Student: What is the target, and where does the binder sit?

Tutor: It is a Peptidase M15A C-terminal domain-containing protein from Weeksellaceae, possibly just one domain of it. A 94-residue helical minibinder rests against a site made mostly of loops, rich in tyrosine, lysine and arginine. All structures and binding effects here are computed estimates that only experiments could confirm.

Student: The target sequence is: MKKLIALSCLFSGIFASAQSQESYILAENTASSSTSITTKKITYDDHLMAAESFSIPIIKSFDDIEGLVVTKKLVAVPEEGNGYTIEKLTHSKAFLNNRAKSVLEKIASKFLDENNATITVTSLTRSEESQASLRRVNSNAAKGDSSHNYGASFDLSYTKFNNKYTYNKKHRDNLEAILKQLQEDGKIYYIKEYRQRCFHVTVRNPDQFKSTTL

The starting binder, our first parent sequence, is: MSIKERIRALFKQRAVVEWAQYFVDDQIDAVKIRIAKIQSAGDAGSAAAKAEVARLQRKLRKLQAIAAPLEDPDEVLHKKVAKLYDELEEQKKQ

The predicted pose of the binder on its target:
């Protein structure tokens, strides 16, 4: 019961005049999505489209990264930052587009402030070559192009906190609540990957859409 | 058998639980989406729409009740894995 409404309870309080069980559910949806209501399932195709919207060329090999850094389409992500560390990477490199790096930093900082703990980044940018190599050794790896191939995606462990593999359901649920809010705000998409024990996060380009009123 | 191999073996044993978690999450998402579609439609106030939302809300509660106990096997797995990672770190200090 409280998992479903932990963060959205604060928004439900704004609509205190509606107290039925149905109203409670409706208030959660209304409060969390006053400008956007999700009427379809978020898919890996949604992630790929969001990643492509930054207009950065698909990264075919890690050799491409140097040129993209020179042209400021990608930036390095420090091995440690405020509220996060990056674990040893085998099939990805610690580079993201600027927007994705900023969102990662905001997630990590907010998690640190709220939980007094650090999160672990387990994957960032992959090339098509490294994606193919990953598929040969990991049957769970996506077939075809991945949102990781565009510098807009990163994976966050839900079992590694404070640089240690641990079971901490509260930390996992609190991290997911941060991601849910960002997704409802139109800032990211995320998918919970039970086999990878991570959240696969893709950052959305705020400049992709223009309202007719803008 | 190495500590890393023991960790991989534990994850392999849990494939069925992981598939169940994916399935239940998909069902929960589908029900939530269906409720949102009905409630945003022009006939959301109709008796038929309200009855369908009530039915879907009952289904959602049942799915959530199924999802909760899937955490127990997952907790056991992750605690075992955490212990093995602690042992791996102790080996590195040797």
């Amino acid at each position: 019961m409280k998992k479903l409404i932990a963060l959205s309870c604060l928004f439900s309080g704004i609509f205190a005049s509606a107290q039925s069980q149905e109203s409670y559910i409706l208030a959660e949806n209304t409060a969390s999505s006053s400008t956007s209501i999700t009427t379809k399932k978020i898919t890996y195709d949604d992630h790929l489209m969001a990643a492509e919207s930054f207009s950065i060329p698909i990264i075919k090999s890690f050799d491409d990264i140097e040129g993209l850094v020179v042209t400021k389409k990608l930036v390095a992500v420090p091995e440690e930052g405020n509220g996060y560390t990056i674990e040893k990477l085998t099939h990805s490199k610690a580079f993201l587009n600027n927007r994705a790096k900023s969102v990662l930093e905001k997630i990590a900082s907010k998690f640190l402030d709220e939980n007094n703990a650090t999160i672990t980044v387990t994957s960032l940018t992959r090339s098509e070559e490294s994606q193919a190599s990953l598929r040969r050794v990991n049957s769970n790896a996506a077939k075809g192009d991945s949102s990781h191939n565009y510098g807009a995606s990163f994976d966050l462990s839900y079992t590694k906190f404070n640089n240690k593999y641990t079971y901490n359901k509260k930390h996992r649920d609190n991290l997911e609540a941060i991601l849910k809010q960002l997704q409802e705000d139109g800032k990211i998409y995320y998918i919970k990957e039970y086999r990878q024990r991570c959240f696969h996060v893709t950052v959305r380009n705020p400049d992709q859409f223009k309202s007719t009123t803008l | 058998m190495s500590i890393k191999e023991r960790i991989r073996a534990l994850f392999k044993q849990r494939a069925v639980v992981e598939w169940a978690q994916y399935f239940v999450d998909d069902q929960i998402d589908a029900v939530k989406i269906r409720i949102a579609k009905i409630q945003s439609a022009g006939d959301a106030g109709s008796a038929a729409a309200k009855a369908e939302v009530a039915r879907l809300q009952r289904k959602l509660r049942k799915l959530q009740a199924i999802a909760a106990p899937l955490e127990d096997p997952d907790e056991v797995l992750h605690k075992k894995v955490a212990k093995l990672y602690d042992e791996l770190e102790e080996q590195k200090k040797q």

What does the binder mutation Tyr22Lys do?

Tutor: Tyr22, in the first helix, lies against target Glu193 and Tyr194 and hydrogen-bonds to the backbone of Tyr194 and Arg195. The mutant comes out far behind in the prediction. It has no reliable placement, perhaps because the tyrosine anchors this parent sequence.

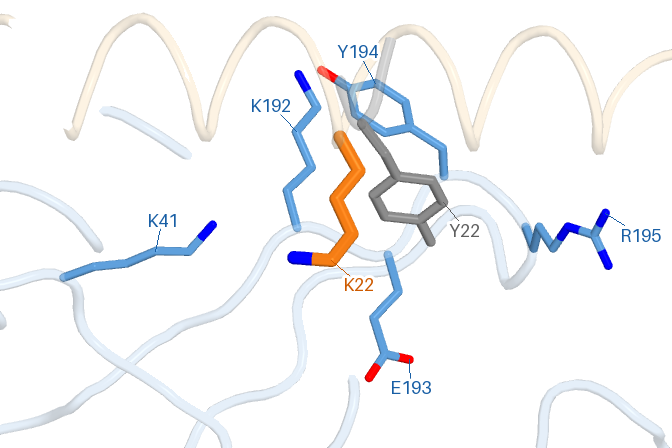
Tyr22Lys near target Glu193, Tyr194 and Arg195, with the old side chain gray, the new one orange and target residues blue. Dashes in these pictures mark polar contacts in a single prediction; the discussion ignores those that don't recur across predictions.

Student: And Tyr22Lys together with Asp25Asn?

Tutor: Binder Asp25, one turn along, touches and hydrogen-bonds to target Tyr194. The pair is predicted to be very damaging. The pose is again uncertain, so the neutral amide apparently cannot compensate for Tyr22Lys.

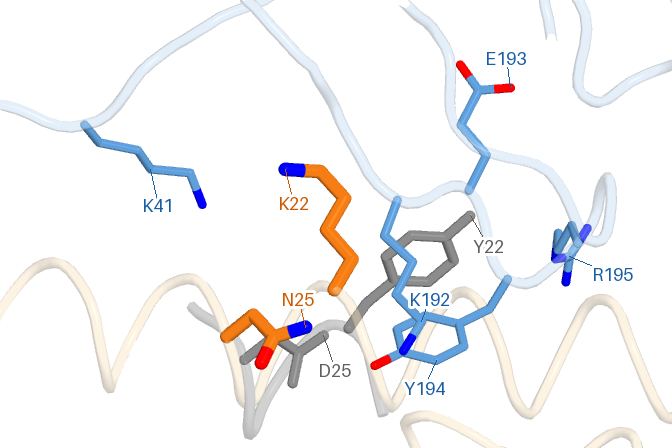
Tyr22Lys and Asp25Asn near target Lys41, Tyr194 and Arg195.

Student: What about Glu75Tyr, in the second helix?

Tutor: Glu75 rests against target Tyr167. This mutant falls far behind in the prediction. No dependable pose emerges; a bulky ring may fit poorly there.

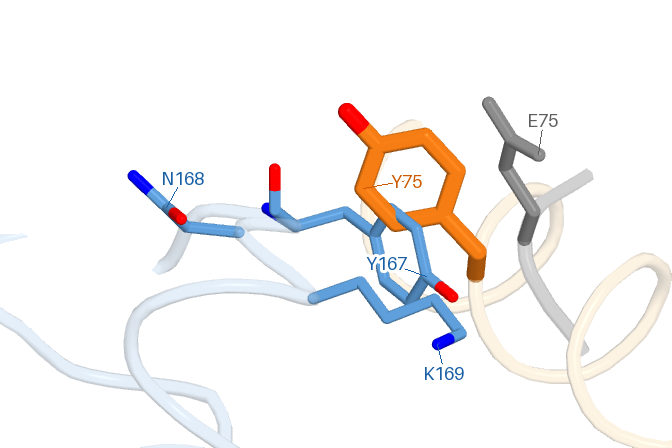
Glu75Tyr beside target Tyr167, Asn168 and Lys169.

Student: How does Glu18Asp with Asp26Leu fare?

Tutor: In the first helix, Glu18 contacts target Tyr194 and Arg195, while Asp26 forms a salt bridge with target Lys41. The combination is predicted to be highly damaging. Its placement is unresolved, and shorter reach or lost charge could be responsible.

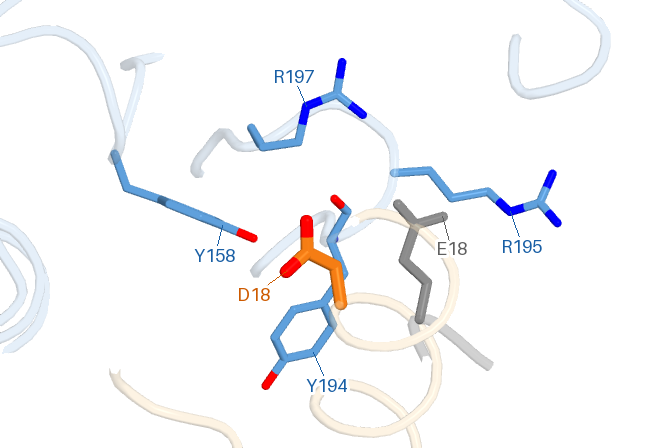
Glu18Asp near target Tyr194, Arg195 and Arg197.

Student: And Gln21Leu with Glu71Gln?

Tutor: Gln21 touches target Tyr194. On the second helix, Glu71 hydrogen-bonds to target Tyr167, touches Lys169 and pairs with Arg172. The mutant comes out behind in the prediction, without a trustworthy pose. Neutralizing Glu71 is a plausible cause, though Leu21 may contribute.

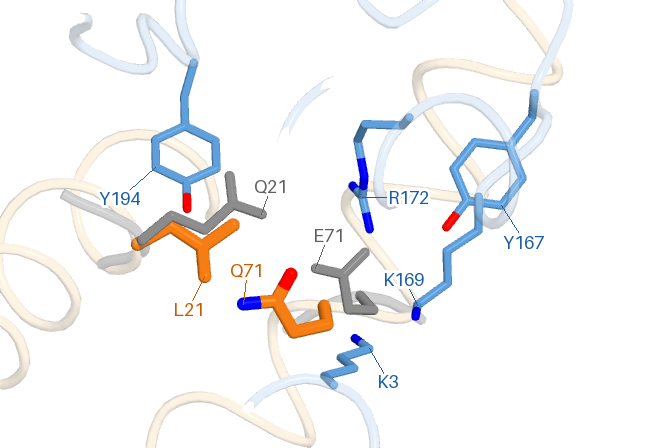
Gln21Leu and Glu71Gln with target Tyr167, Lys169, Arg172 and Tyr194.

Student: What happens with Trp19Asp and Tyr22Lys?

Tutor: Trp19, in the first helix, leans on target Arg195, beside the backbone that binder Tyr22 holds. This mutant comes out far ahead in the prediction and becomes the parent sequence. Asp19 forms a salt bridge with Arg195, and Lys22 touches target Tyr194. The binder shifts: its Arg14 gains target Tyr165 and Arg197 as its Phe11 loses them, and its Ala15 replaces Glu18 against Arg195. Since Tyr22Lys alone is unfavorable, Asp19 makes the difference, probably by matching the arginine's charge.

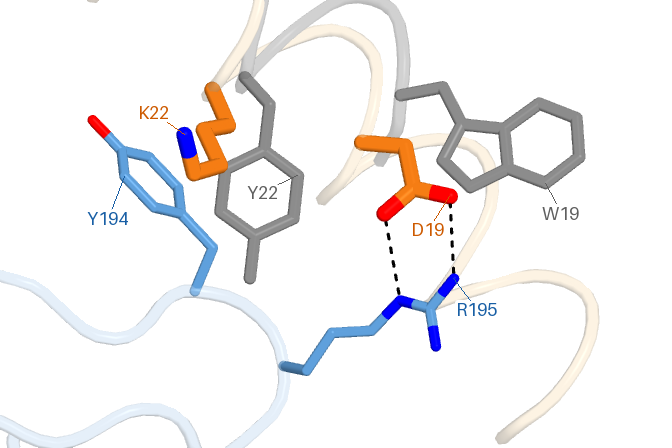
Trp19Asp and Tyr22Lys beside target Tyr194 and Arg195.

Student: What about Asp25Glu with Arg61Pro?

Tutor: Asp25 still hydrogen-bonds to target Tyr194, while Arg61, in the second helix, has no lasting target contact. The pair is predicted to be damaging. In a shifted pose, Glu25 touches Tyr194 without the hydrogen bond. The extra length may spoil the geometry, or proline may disrupt the helix.

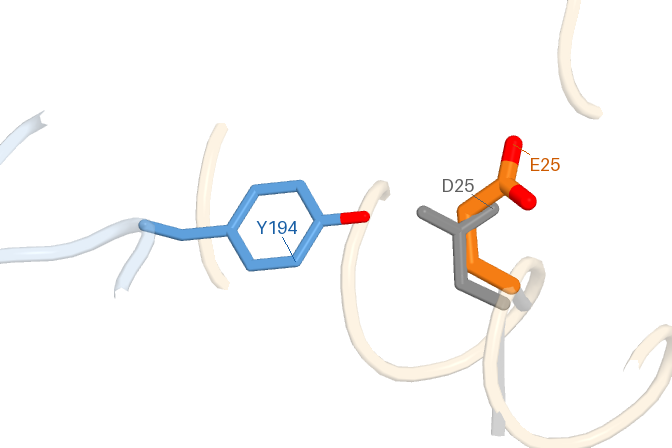
Asp25Glu beside target Tyr194.

Student: And Arg14Lys with Glu75Ala?

Tutor: Arg14 hydrogen-bonds to target Tyr165 and lies against the similarly charged Arg197; Glu75 contacts target Tyr167. The prediction puts this mutant far behind, with no clear binding position. Lysine might lose the bond while keeping the repulsion, and alanine offers Tyr167 little surface.

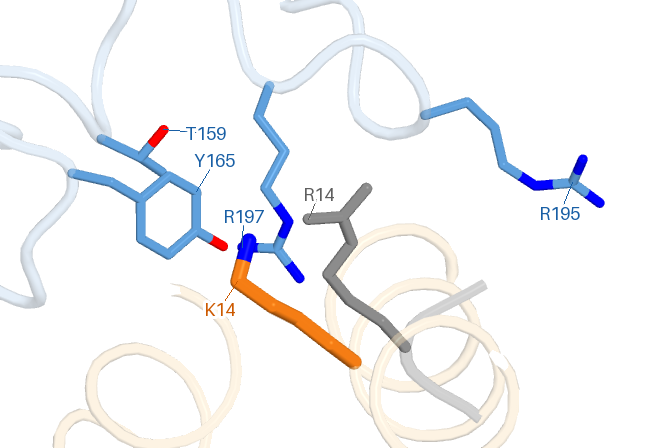
Arg14Lys near target Tyr165 and Arg197.

Student: What do Ala36Gly and Ala82Met do?

Tutor: Ala36, in the first helix, grazes target Thr38 and Thr39, and Ala82, in the second, sits against target Tyr165. Together the mutations are predicted to be very damaging. The pose is uncertain; glycine may loosen the helix, or methionine may fit awkwardly.

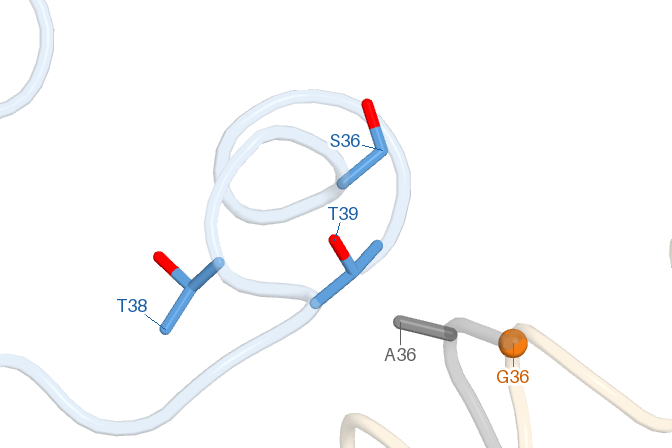
Ala36Gly near target Ser36, Thr38 and Thr39.

Student: How about Glu71Tyr with His78Leu?

Tutor: Glu71 bonds with target Tyr167 and Arg172. Two turns along, His78 touches target Thr159, Tyr165 and Tyr167, hydrogen-bonding to Tyr165. This mutant lands far behind in the prediction. Tyr71 only brushes target Lys169, Arg172 and Lys192, while Leu78 still touches both tyrosines. As the pose moves, binder Phe11 regains target Arg197, but binder Arg14 loses its bond to Tyr165. The lost polar bonds probably outweigh the hydrophobic contact.

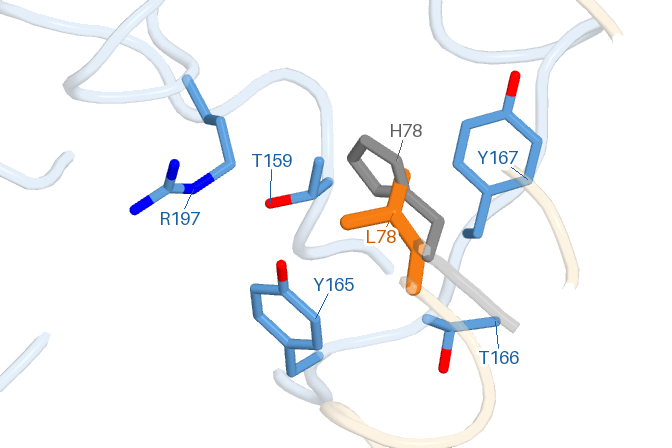
His78Leu among target Thr159, Tyr165 and Tyr167.

Student: And Asp25Gly with Tyr85Phe?

Tutor: Asp25 bonds to target Tyr194, and Tyr85, late in the second helix, contacts target Tyr165. The pair is predicted to be severely damaging, leaving no convincing pose. Glycine removes a hydrogen-bonding side chain and may destabilize the helix, though the missing hydroxyl at 85 could also matter.

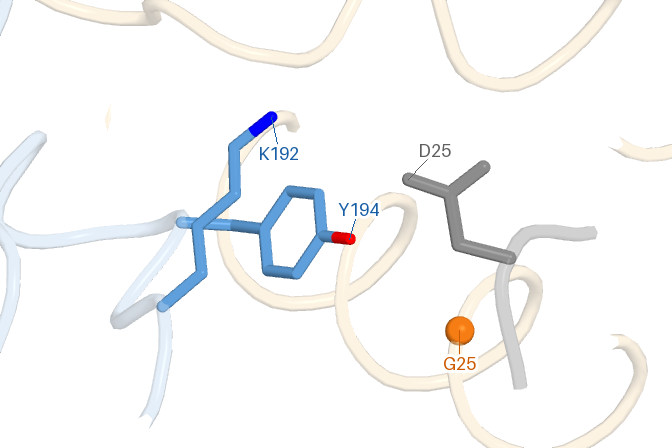
Asp25Gly near target Lys192 and Tyr194.

Student: What of Lys22Met with Gln57Arg?

Tutor: Lys22 lies against target Tyr194; Gln57, in the second helix, has no regular target partner. The mutant comes out far behind in the prediction. Met22 still touches Tyr194, but the binder shifts, separating its Lys37 from target Thr39 and its His78 from target Thr159. These small losses do not clearly explain so large a drop.

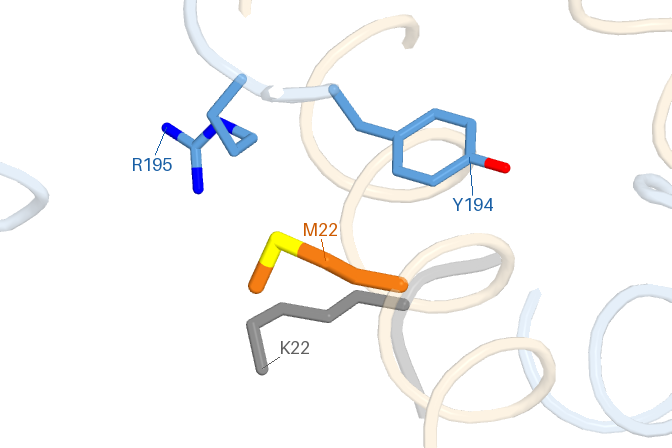
Lys22Met beside target Tyr194 and Arg195.

Student: What does Lys37Ile do?

Tutor: Lys37, late in the first helix, contacts target Thr39. The mutation is predicted to be advantageous and joins the parent sequence. Ile37 keeps that contact, and a shift brings binder Asp74 against target Tyr167. A compact hydrophobic side chain may suit threonine's methyl group, while removing a positive charge near the target's lysines.

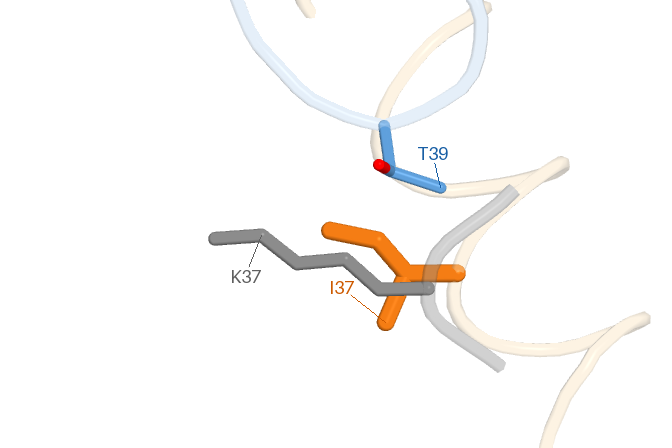
Lys37Ile beside target Thr39.

Student: And Arg14Leu with Lys59Arg?

Tutor: Arg14 bonds to target Tyr165 but sits close to positive Arg197; Lys59, in the second helix, makes no consistent target contact. This mutant comes out ahead in the prediction, and both mutations carry forward. Leu14 only skims those two target residues, while binder Phe11 returns to both. The shift costs binder Asp74 its contact with target Tyr167, and binder His78 its packing against Thr159 and Tyr165. Relief of charge repulsion is plausible, but neither mutation is tested alone.

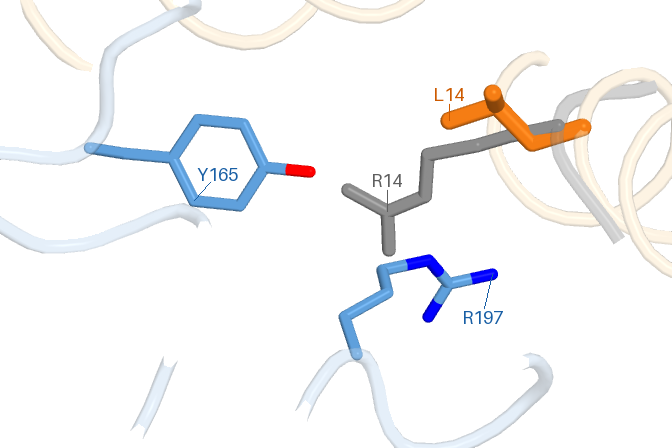
Arg14Leu near target Tyr165 and Arg197.

Student: How does Ile66Met with Ala82Gln fare?

Tutor: In the second helix, Ile66 touches target Ile14, and Ala82 touches target Tyr165. The pair is predicted to be tolerated, with no clear gain, so the parent sequence stays. In the shifted pose Met66 loses its contact, while Gln82 touches target Tyr165 and Thr166 and hydrogen-bonds to the Tyr167 backbone. Gain and loss may cancel.

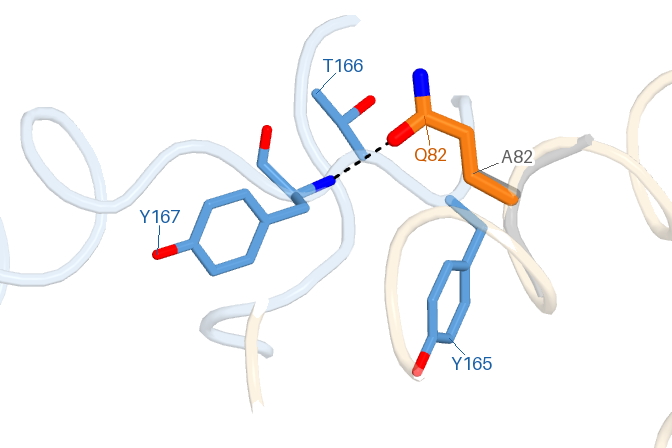
Ala82Gln beside target Tyr165, Thr166 and Tyr167.

Student: And Lys22Arg with Val81Ile?

Tutor: Lys22 contacts target Tyr194, and Val81, in the second helix, contacts target Tyr165. The mutant comes out about level in the prediction and is not kept. Both contacts survive a shift in pose, probably because each replacement preserves the side chain's character.

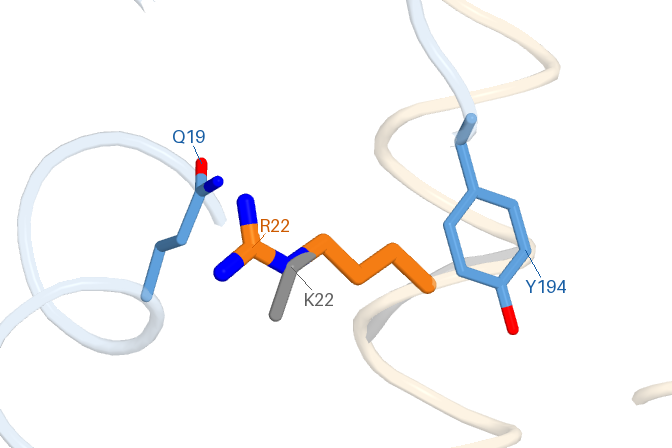
Lys22Arg with target Gln19 and Tyr194.

Student: Which design is best overall?

Tutor: The one carrying Arg14Leu, Trp19Asp, Tyr22Lys, Lys37Ile and Lys59Arg comes out far ahead of the start in the prediction, with a confidently modelled interface.

Its sequence is: MSIKERIRALFKQLAVVEDAQKFVDDQIDAVKIRIAIIQSAGDAGSAAAKAEVARLQRRLRKLQAIAAPLEDPDEVLHKKVAKLYDELEEQKKQ

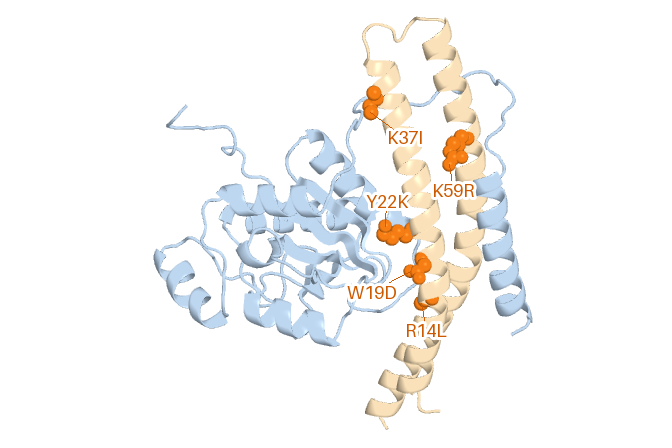
The whole complex, with the target pale blue, the binder pale orange and side chains that differ from the start as orange spheres.

Student: What does this target want from a binder?

Tutor: The predictions favor acidic side chains facing the target's positive ones: binder Asp19 at Arg195, Glu18 at Arg197, Glu71 and Asp74 at Arg172, and Asp86 at Lys164. Of these, Asp19 has the most direct support.

They also favor surrounding the target's loop tyrosines. Binder Asp25 hydrogen-bonds to Tyr194, with lysine or arginine alongside at 22 when Asp19 is present. Binder His78 bonds to Tyr165, flanked by the binder's hydrophobic Phe11, Val81, Ala82 and Tyr85, while binder Glu71 and Glu75 meet Tyr167. Binder isoleucines 33 and 37 cover the target's Thr39 loop, and an uncharged residue at binder position 14 may suit target Arg197.

The predictions argue against tyrosine at binder position 75, and against Tyr22Lys without Asp19. Less certainly, because the mutations come in pairs, they discourage removing the polar bonds at 25, 71 and 78, or putting glycine or proline into the helices.